Single-strand binding protein poses a mixed chemical problem at this site. Its strands and loops set several positively charged arginines alongside aspartates, aromatic rings and exposed backbone, so a binder has charge, shape and hydrogen bonding to satisfy at once. The binder here is a nanobody, and each round compares a variant with the incumbent, the best design so far. Every structure and binding effect described is a computational prediction, not a measurement.

Target sequence: MTIPTQMSLTGFIATAPQLTFGQNGVARLHTRVGVDQYRQETDGGWTKLDPTFHDLVMFHTRAERAYGRFQVGDQIIASGYVHEFERTRNGASEMREQFVAKRMGHDPDRTKYEIHRRQPDHTPEPPGPGATPPTLHAV

Starting nanobody: QLQLVESGGGLVQAGGSMRLSCAASGSVGGYPAGWHRQAPGKQRELVAAIVDGSAYYDDSVKGRFTISRDNTKNTVYLQMNSLKVEDTAVYYCARADDEDSPTFDYWGQGTQVTVSS

The predicted pose of the binder on its target:
Amino acid sequence: MTIPTQMSLTGFIATAPQLTFGQNGVARLHTRVGVDQYRQETDGGWTKLDPTFHDLVMFHTRAERAYGRFQVGDQIIASGYVHEFERTRNGASEMREQFVAKRMGHDPDRTKYEIHRRQPDHTPEPPGPGATPPTLHAV
Amino acid sequence: QLQLVESGGGLVQAGGSMRLSCAASGSVGGYPAGWHRQAPGKQRELVAAIVDGSAYYDDSVKGRFTISRDNTKNTVYLQMNSLKVEDTAVYYCARADDEDSPTFDYWGQGTQVTVSS
């Protein structure tokens, strides 16, 4: 049995996230992200290049939660996959791509944040869908 | 095709202010536009960008620099306040080829900004 993995990207939120709802009621979050680029030098070092800008989307309940939790300039890590599609523009067909994020988080290597951890209380909190908060782990 | 010409650079004392202008030979509205800089011996880096009406800033300049544009004049600006010696660089204006381009495709020749202590 192999470790299940997804693609990841790192970068920053370049546009204010937008939340819309389709006819089926499915939430869709859209933003553009600046994705870090690097070139390996002949001496084995790495040089940071200008970022490239790409569409990032999220769907369903995670999109609704993310809408209030990310803003322009936030440094992020997202996991998911690249979705390719064809678009007609000005009569010409072109292939485009977008990153479909299944998860998105703030990048602790590039920003500092506080975690409000759940505390035991005297009245049990009703479980939300999916219930147990994930344990964060270091990379 | 599209031509970009930077102006407004020069010598300024630390703590001072300067505004850079980037005159375009065509429209700047609706397109990603940005300012980049290259200090001696360093790689060019993105300083600020306007994408879909949102302004992004590198952490090193956040709160000190403001990017803006005037679509009637086809001009992109960079207002630089509280300048530091480490802001010394050649500053380049850039614009994307279309609204969804992942890259900046048109570049100016640059304007020198020198911040003295």
């Amino acid at each position: 049995m192999t470790i299940p993995t997804q693609m990841s990207l790192t970068g920053f939120i370049a546009t204010a996230p937008q939340l819309t709802f389709g006819q089926n009621g499915v939430a869709r979050l859209h933003t553009r992200v600046g994705v870090d680029q690097y070139r390996q030098e002949t001496d084995g070092g790495w040089t940071k290049l200008d970022p490239t800008f790409h569409d990032l989307v999220m769907f369903h309940t995670r999109a609704e939660r993310a809408y209030g939790r990310f803003q322009v300039g936030d440094q992020i890590i997202a996991s998911g996959y690249v979705h390719e599609f064809e678009r007609t523009r000005n009569g010409a067909s072109e292939m485009r791509e977008q990153f479909v994020a299944k998860r998105m988080g703030h990048d602790p290597d590039r920003t500092k944040y506080e975690i409000h951890r759940r505390q035991p209380d005297h009245t049990p909190e009703p479980p939300g869908p999916g219930a147990t908060p994930p344990t964060l782990h270091a990379v | 095709q599209l031509q970009l010409v930077e102006s407004g650079g020069g010598l300024v004392q630390a703590g001072g202010s300067m505004r850079l202008s980037c005159a375009a030979s065509g429209s700047v509205g609706g397109y990603p536009a940005g300012w980049h800089r290259q200090a001696p011996g360093k790689q060019r880096e993105l300083v600020a960008a306007i994408v879909d009406g949102s302004a992004y800033y590198d952490d090193s300049v956040k709160g000190r620099f403001t990017i803006s544009r005037d679509n009637t004049k086809n001009t992109v600006y960079l207002q630089m306040n509280s300048l530091k010696v480490e802001d010394t660089a050649v500053y380049y204006c850039a614009r994307a080829d279309d609204e969804d381009s992942p890259t900046f495709d048109y570049w100016g020749q640059g304007t020198q900004v020198t911040v003295s202590s």

Numbering is sequential along each chain and follows no antibody scheme. In the starting model, the binder's framework residues Gln43, Arg44 and Leu46 meet target Thr47, Asp50 and Pro51, respectively. CDR2 gathers around target Thr15 and Phe12, while the acidic CDR3 faces target Arg32, Arg87, Arg89 and Arg96 and runs beside target Phe53. All mutations are in the binder.

Round 1 combines Ser54 to Thr with Ser101 to Arg. Ser54, in CDR2, rests against target Thr15 and hydrogen-bonds to the backbone of target Ala16, while the backbone of Ser101, in CDR3, bonds to target Arg32. The variant is predicted to bind far less tightly than the incumbent. It yields no reliable pose, and this round alone cannot apportion the blame.

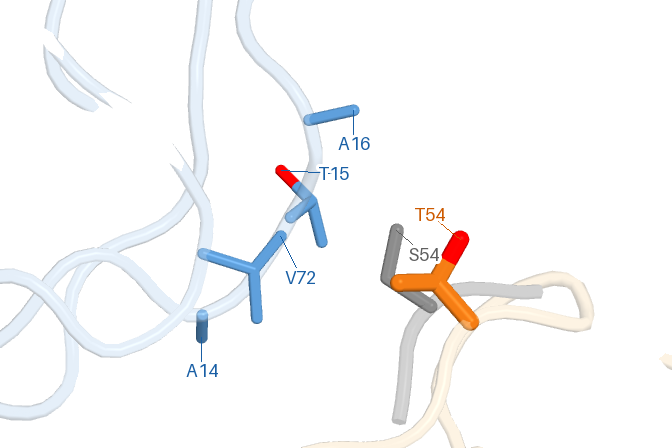
Ser54 to Thr, overlaid on the earlier design's pose, with the old side chain in gray, the new one in orange and target Ala14, Thr15, Ala16 and Val72 in blue. Each close-up shows one of several predicted models, with close polar atoms joined by dashes; a bond that most other predictions lack is treated as absent in the text.

Round 2 tries Ser54 to Ala, removing the hydroxyl that bonds to target Ala16. Put simply, the mutation is expected to make the binder stick far less tightly. No trustworthy complex emerges, but so small a change suggests that the hydrogen bond matters.

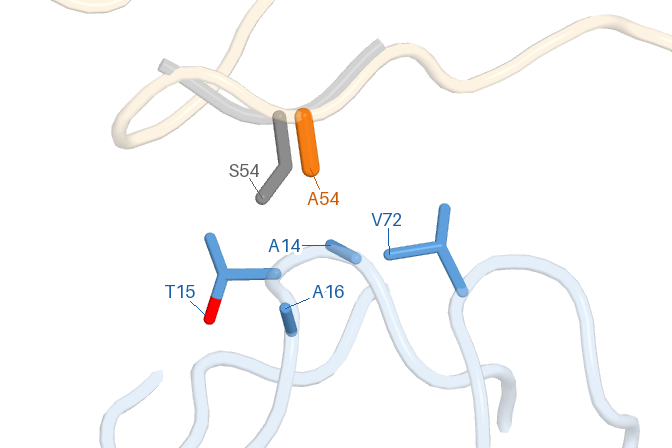
Ser54 to Ala beside target Ala14, Thr15, Ala16 and Val72.

Round 3 takes Ser101 to Arg alone, where the serine's backbone bonds to target Arg32. The variant shows greatly reduced predicted binding. Its placement is uncertain, though a long, positive side chain plausibly suffers both crowding and repulsion beside a target arginine.

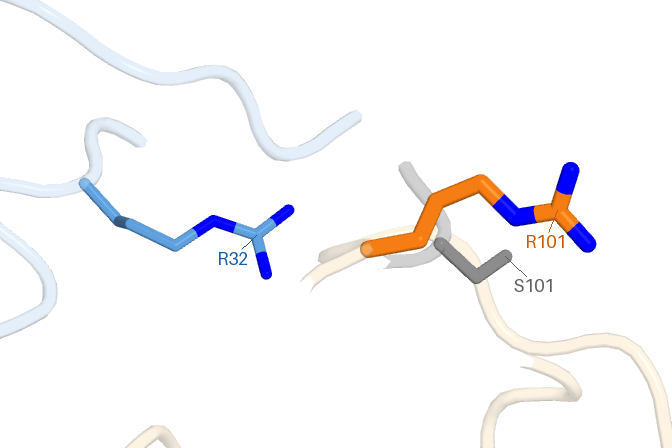
Ser101 to Arg, overlaid on the earlier design's pose, with target Arg32.

Round 4 changes Pro102 to Asn in CDR3, where the proline makes a backbone-to-backbone hydrogen bond with target Phe53. With asparagine in place, the binder is predicted to outbind the incumbent, and the mutation is carried forward. Asn102 keeps that bond, adds another from its side chain to the same residue's backbone, and lies against target His54. These additions seem to outweigh two losses, the backbone bond from binder Glu99 to target Arg32 and the packing of binder Asp100 against target Arg96.

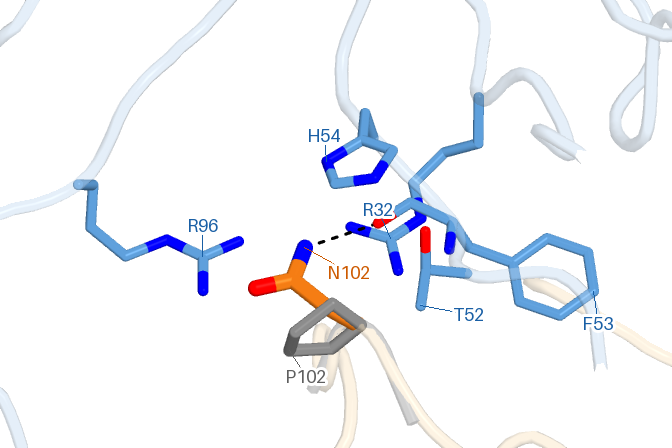
Pro102 to Asn among target Arg32, Thr52, Phe53, His54 and Arg96.

Round 5 pairs Ser54 to Lys with Ala55 to Ile in CDR2. The serine contacts target Thr15 and Ala16, whereas the alanine only grazes target Val72. Following these mutations, the target is expected to be bound far worse than by the incumbent. There is no dependable pose to inspect. Losing the serine could be enough, but the isoleucine's share is unknown.

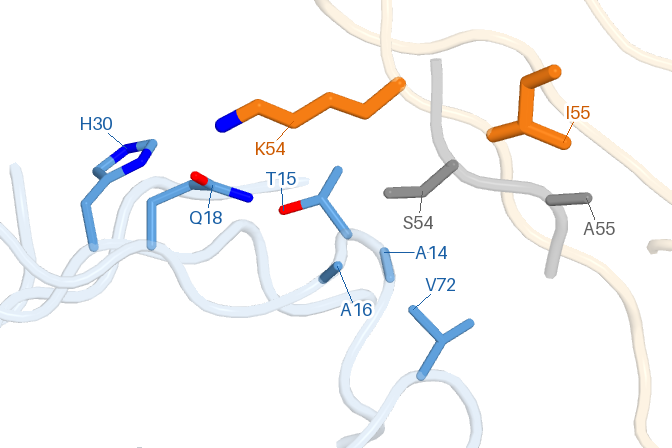
Ser54 to Lys and Ala55 to Ile near target Thr15, Ala16, Gln18, His30 and Val72.

Round 6 makes Ser54 to Thr by itself, adding a methyl group to the side chain that meets target Thr15 and Ala16. The direction of predicted binding is steeply downward. The variant finds no convincing position on the target. Since threonine retains a hydroxyl, the likely inference is that this spot also requires serine's small, unbranched shape.

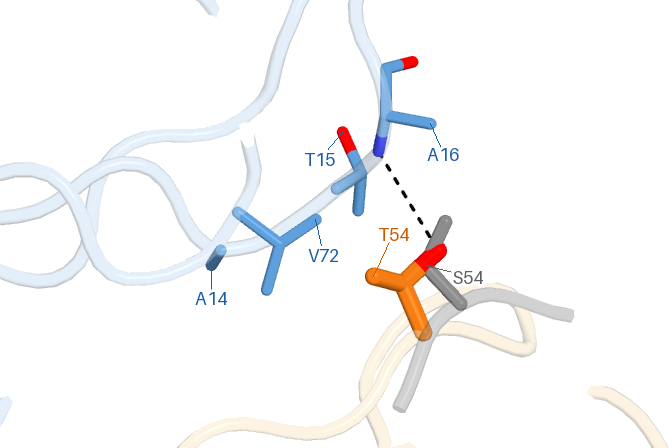
Ser54 to Thr with target Ala14, Thr15, Ala16 and Val72.

Round 7 brings together Asp52 to Glu in CDR2 and Asp97 to Ala in CDR3. Asp52 leans on target Thr15, and Asp97 has no consistent contact with the target. The variant is computed to bind more tightly than the incumbent and replaces it, with both mutations kept. Glu52 still touches Thr15 and reaches target Arg32 to form a salt bridge, although it also approaches the like charge of target Asp55. Ala97 makes no lasting contact either. The longer acid may be what helps, but neither mutation is tested alone.

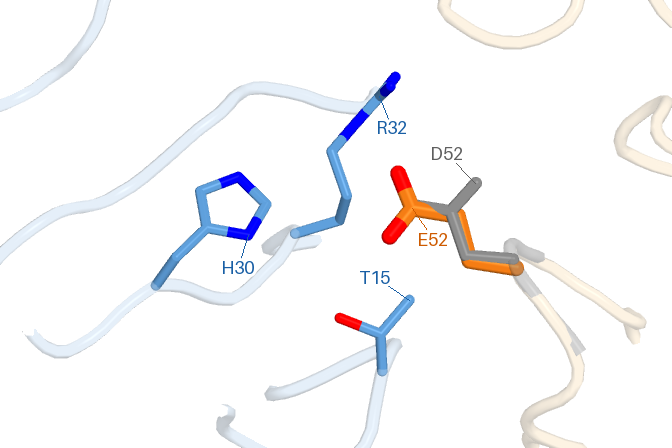
Asp52 to Glu facing target Thr15, His30 and Arg32.

Round 8 tests Ser54 to Val, putting a branched hydrocarbon where the serine touches target Thr15 and bonds to target Ala16. In the prediction, this makes the binder stick much less tightly. No pose can be trusted, but valine combines the missing hydroxyl of alanine with the branching of threonine, and probably suffers from both.

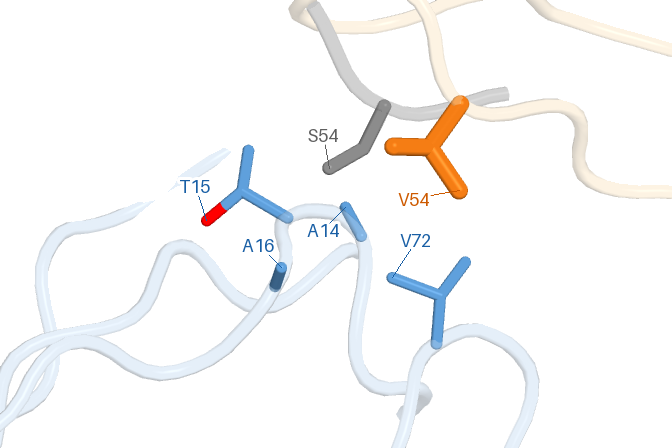
Ser54 to Val next to target Ala14, Thr15, Ala16 and Val72.

Round 9 changes Asn102 to Gly, at the CDR3 position that holds the backbone of target Phe53 through both main chain and side chain. The variant shows sharply reduced binding in the model. Only the main-chain bond survives. Nearby, binder Asp100 loses its salt bridge to target Arg96 and binder Asp98 its packing against target Arg89, while binder Glu99 gains a bridge to Arg89. Losing the amide and loosening the loop may both contribute.

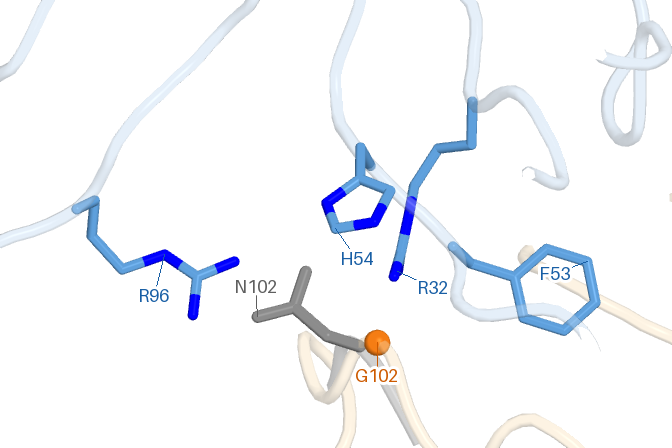
Asn102 to Gly with target Arg32, Phe53, His54 and Arg96.

Round 10 combines Tyr56 to Leu in CDR2 with Asp98 to Glu in CDR3. The tyrosine lies against target Phe12 and Gly73, and the aspartate touches target Arg89 and pairs with its charge. With both in place, the binder is predicted to fall far short of the incumbent. Leu56 meets target Phe12, Ala14 and Phe53 but leaves Gly73, and Glu98 keeps the salt bridge without the packing. Binder His36 gains a hydrogen bond to target Asp50. From this round alone, either mutation could be responsible.

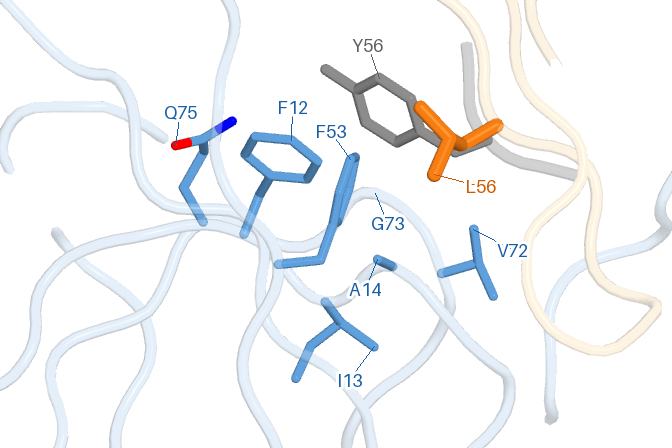
Tyr56 to Leu among target Phe12, Ala14, Phe53, Val72 and Gly73.

Round 11 makes Asp98 to Gln and Ser101 to Trp, both in CDR3. Asp98 forms a salt bridge with target Arg89, and the Ser101 backbone bonds to target Arg32. After these mutations, the target is expected to be held far more weakly than by the incumbent. The complex is too uncertain to read, and the lost charge, the bulky ring or both could be at fault.

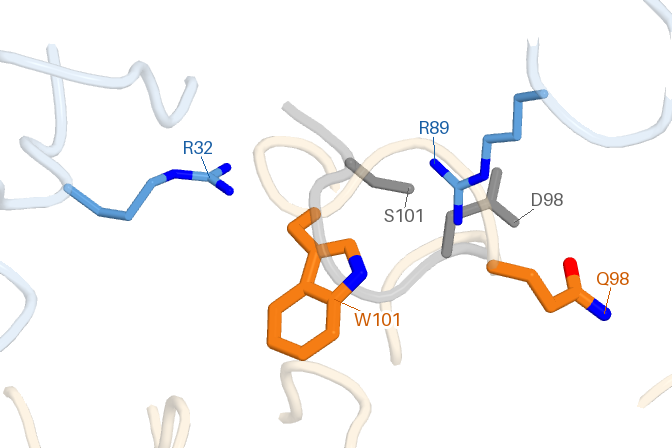
Ser101 to Trp and Asp98 to Gln, overlaid on the earlier design's pose, with target Arg32 and Arg89.

Round 12 isolates Tyr56 to Leu, replacing the ring that rests on target Phe12 and Gly73. Computed binding moves a long way downward. Leucine touches target Phe12 and Ala14 but misses Gly73. Elsewhere, binder His36 bonds to target Asp50, and target Arg89 gains a salt bridge with binder Glu99 while losing its packing with binder Asp98. Leucine alone thus suffices for a large loss, probably because it cannot span the patch as a flat ring does.

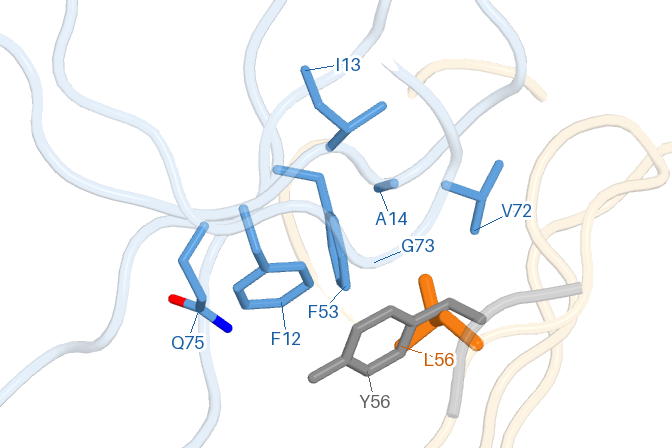
Tyr56 to Leu beside target Phe12, Ala14, Val72 and Gly73.

Round 13 tries Val51 to Ile, lengthening a CDR2 side chain that sits against target Thr15. Put simply, the binder is predicted to stick more tightly, and this variant becomes the incumbent. Ile51 touches both Thr15 and Phe53 of the target, and binder Tyr56 now also meets target Val72. The extra carbon likely fills a small gap and buries more nonpolar surface.

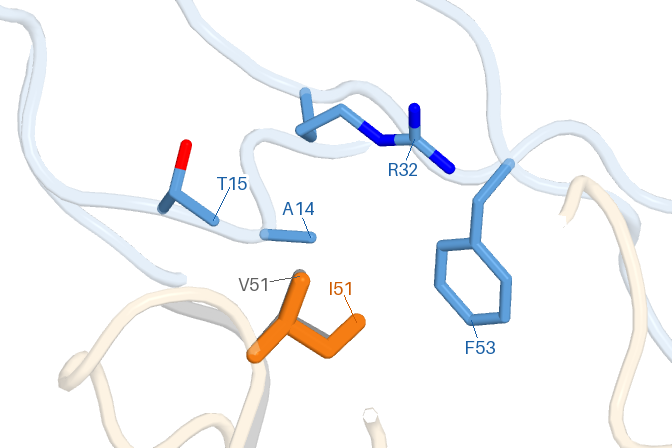
Val51 to Ile with target Ala14, Thr15, Arg32 and Phe53.

Round 14 changes Glu52 to Asn in CDR2. In the current model, the glutamate touches target Thr15 and lies near target Asp55, without the earlier bridge to target Arg32. With asparagine in place, the binder roughly matches the incumbent in predicted binding, and Glu52 stays. Asn52 keeps the Thr15 contact and removes the repulsion, which suggests that a negative charge here brings little net benefit.

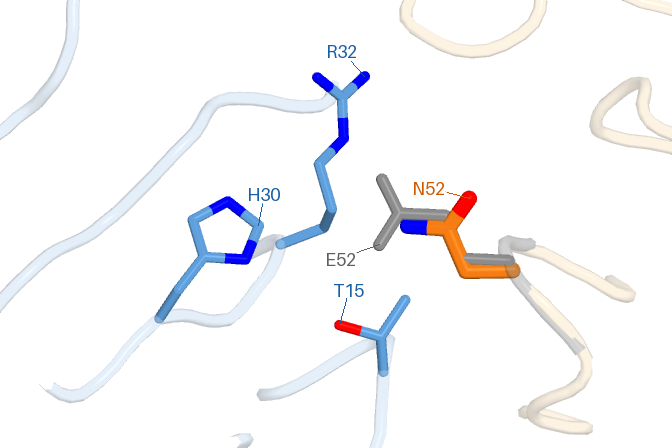
Glu52 to Asn near target Thr15, His30 and Arg32.

Round 15 tests Tyr56 to Val, where the CDR2 ring now covers target Phe12, Val72 and Gly73. Following the mutation, the target is predicted to be bound worse than by the incumbent. Val56 reaches only target Phe12 and Ala14. Binder Ser54 picks up target Val72, and binder Glu52 is no longer close to target Asp55, but these shifts apparently fail to make up for the ring's coverage.

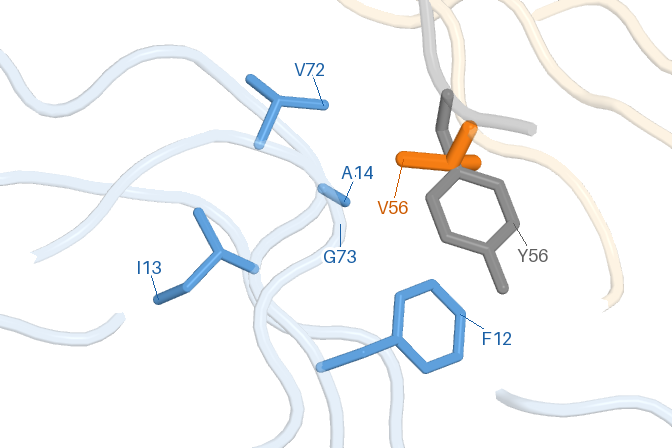
Tyr56 to Val among target Phe12, Ile13, Ala14, Val72 and Gly73.

Round 16 makes Ser101 to Ile, at the CDR3 residue whose backbone bonds to target Arg32. Predicted binding turns sharply downward. Ile101 keeps that bond, but binder Asp100 loses its own backbone bond to Arg32, and binder Asn102 loses its side-chain bond to target Phe53. Bulk here probably distorts the loop, a reading that also fits the arginine and tryptophan variants.

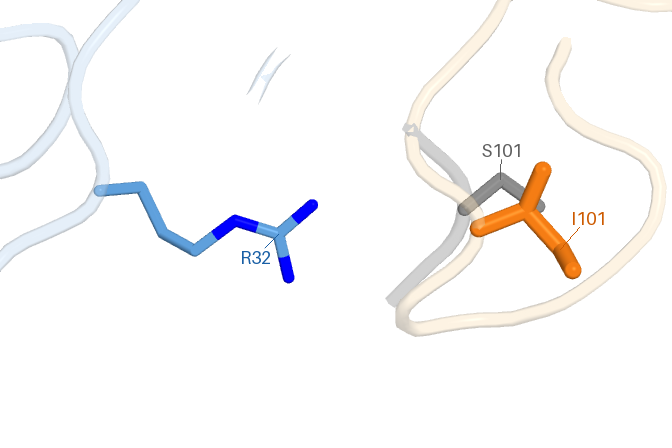
Ser101 to Ile beside target Arg32.

The best design overall is the round 13 variant, which carries Val51 to Ile, Asp52 to Glu, Asp97 to Ala and Pro102 to Asn. Its predicted binding is far better than that of the start, and its interface is modelled with confidence.

Final sequence: QLQLVESGGGLVQAGGSMRLSCAASGSVGGYPAGWHRQAPGKQRELVAAIIEGSAYYDDSVKGRFTISRDNTKNTVYLQMNSLKVEDTAVYYCARAADEDSNTFDYWGQGTQVTVSS

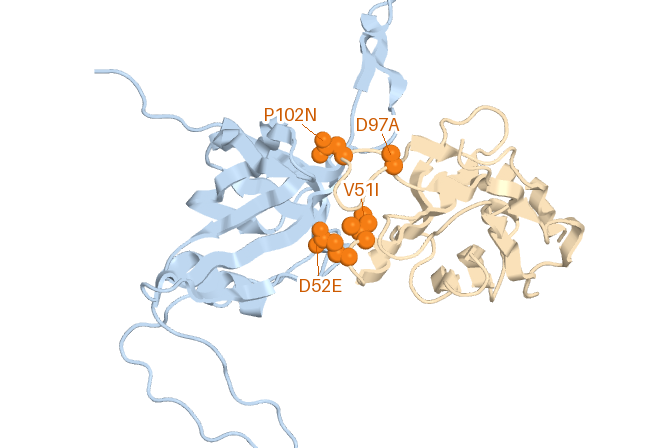
The whole final complex, with the target in pale blue, the binder in pale orange and the side chains that differ from the start as orange spheres.

In CDR2, the predictions favor isoleucine at binder position 51 to span target Thr15 and Phe53, serine at 54 to bond to the backbone of target Ala16, and tyrosine at 56 to cover target Phe12, Val72 and Gly73. Position 52 accepts glutamate or asparagine about equally.

In CDR3, they favor a small serine at 101 and an asparagine at 102 whose amide reaches the backbone of target Phe53. The best model also has binder Asp100 pairing with target Arg87, Arg89 and Arg96, binder Asp98 against Arg89, binder Phe104 against Phe53, and the framework along target Thr47, Asp50 and Pro51, although no round isolates their worth. The changes to avoid, by these predictions, are removing the hydroxyl or adding a branch at 54, trading the ring at 56 for a smaller aliphatic group, adding bulk at 101 and stripping the side chain from 102.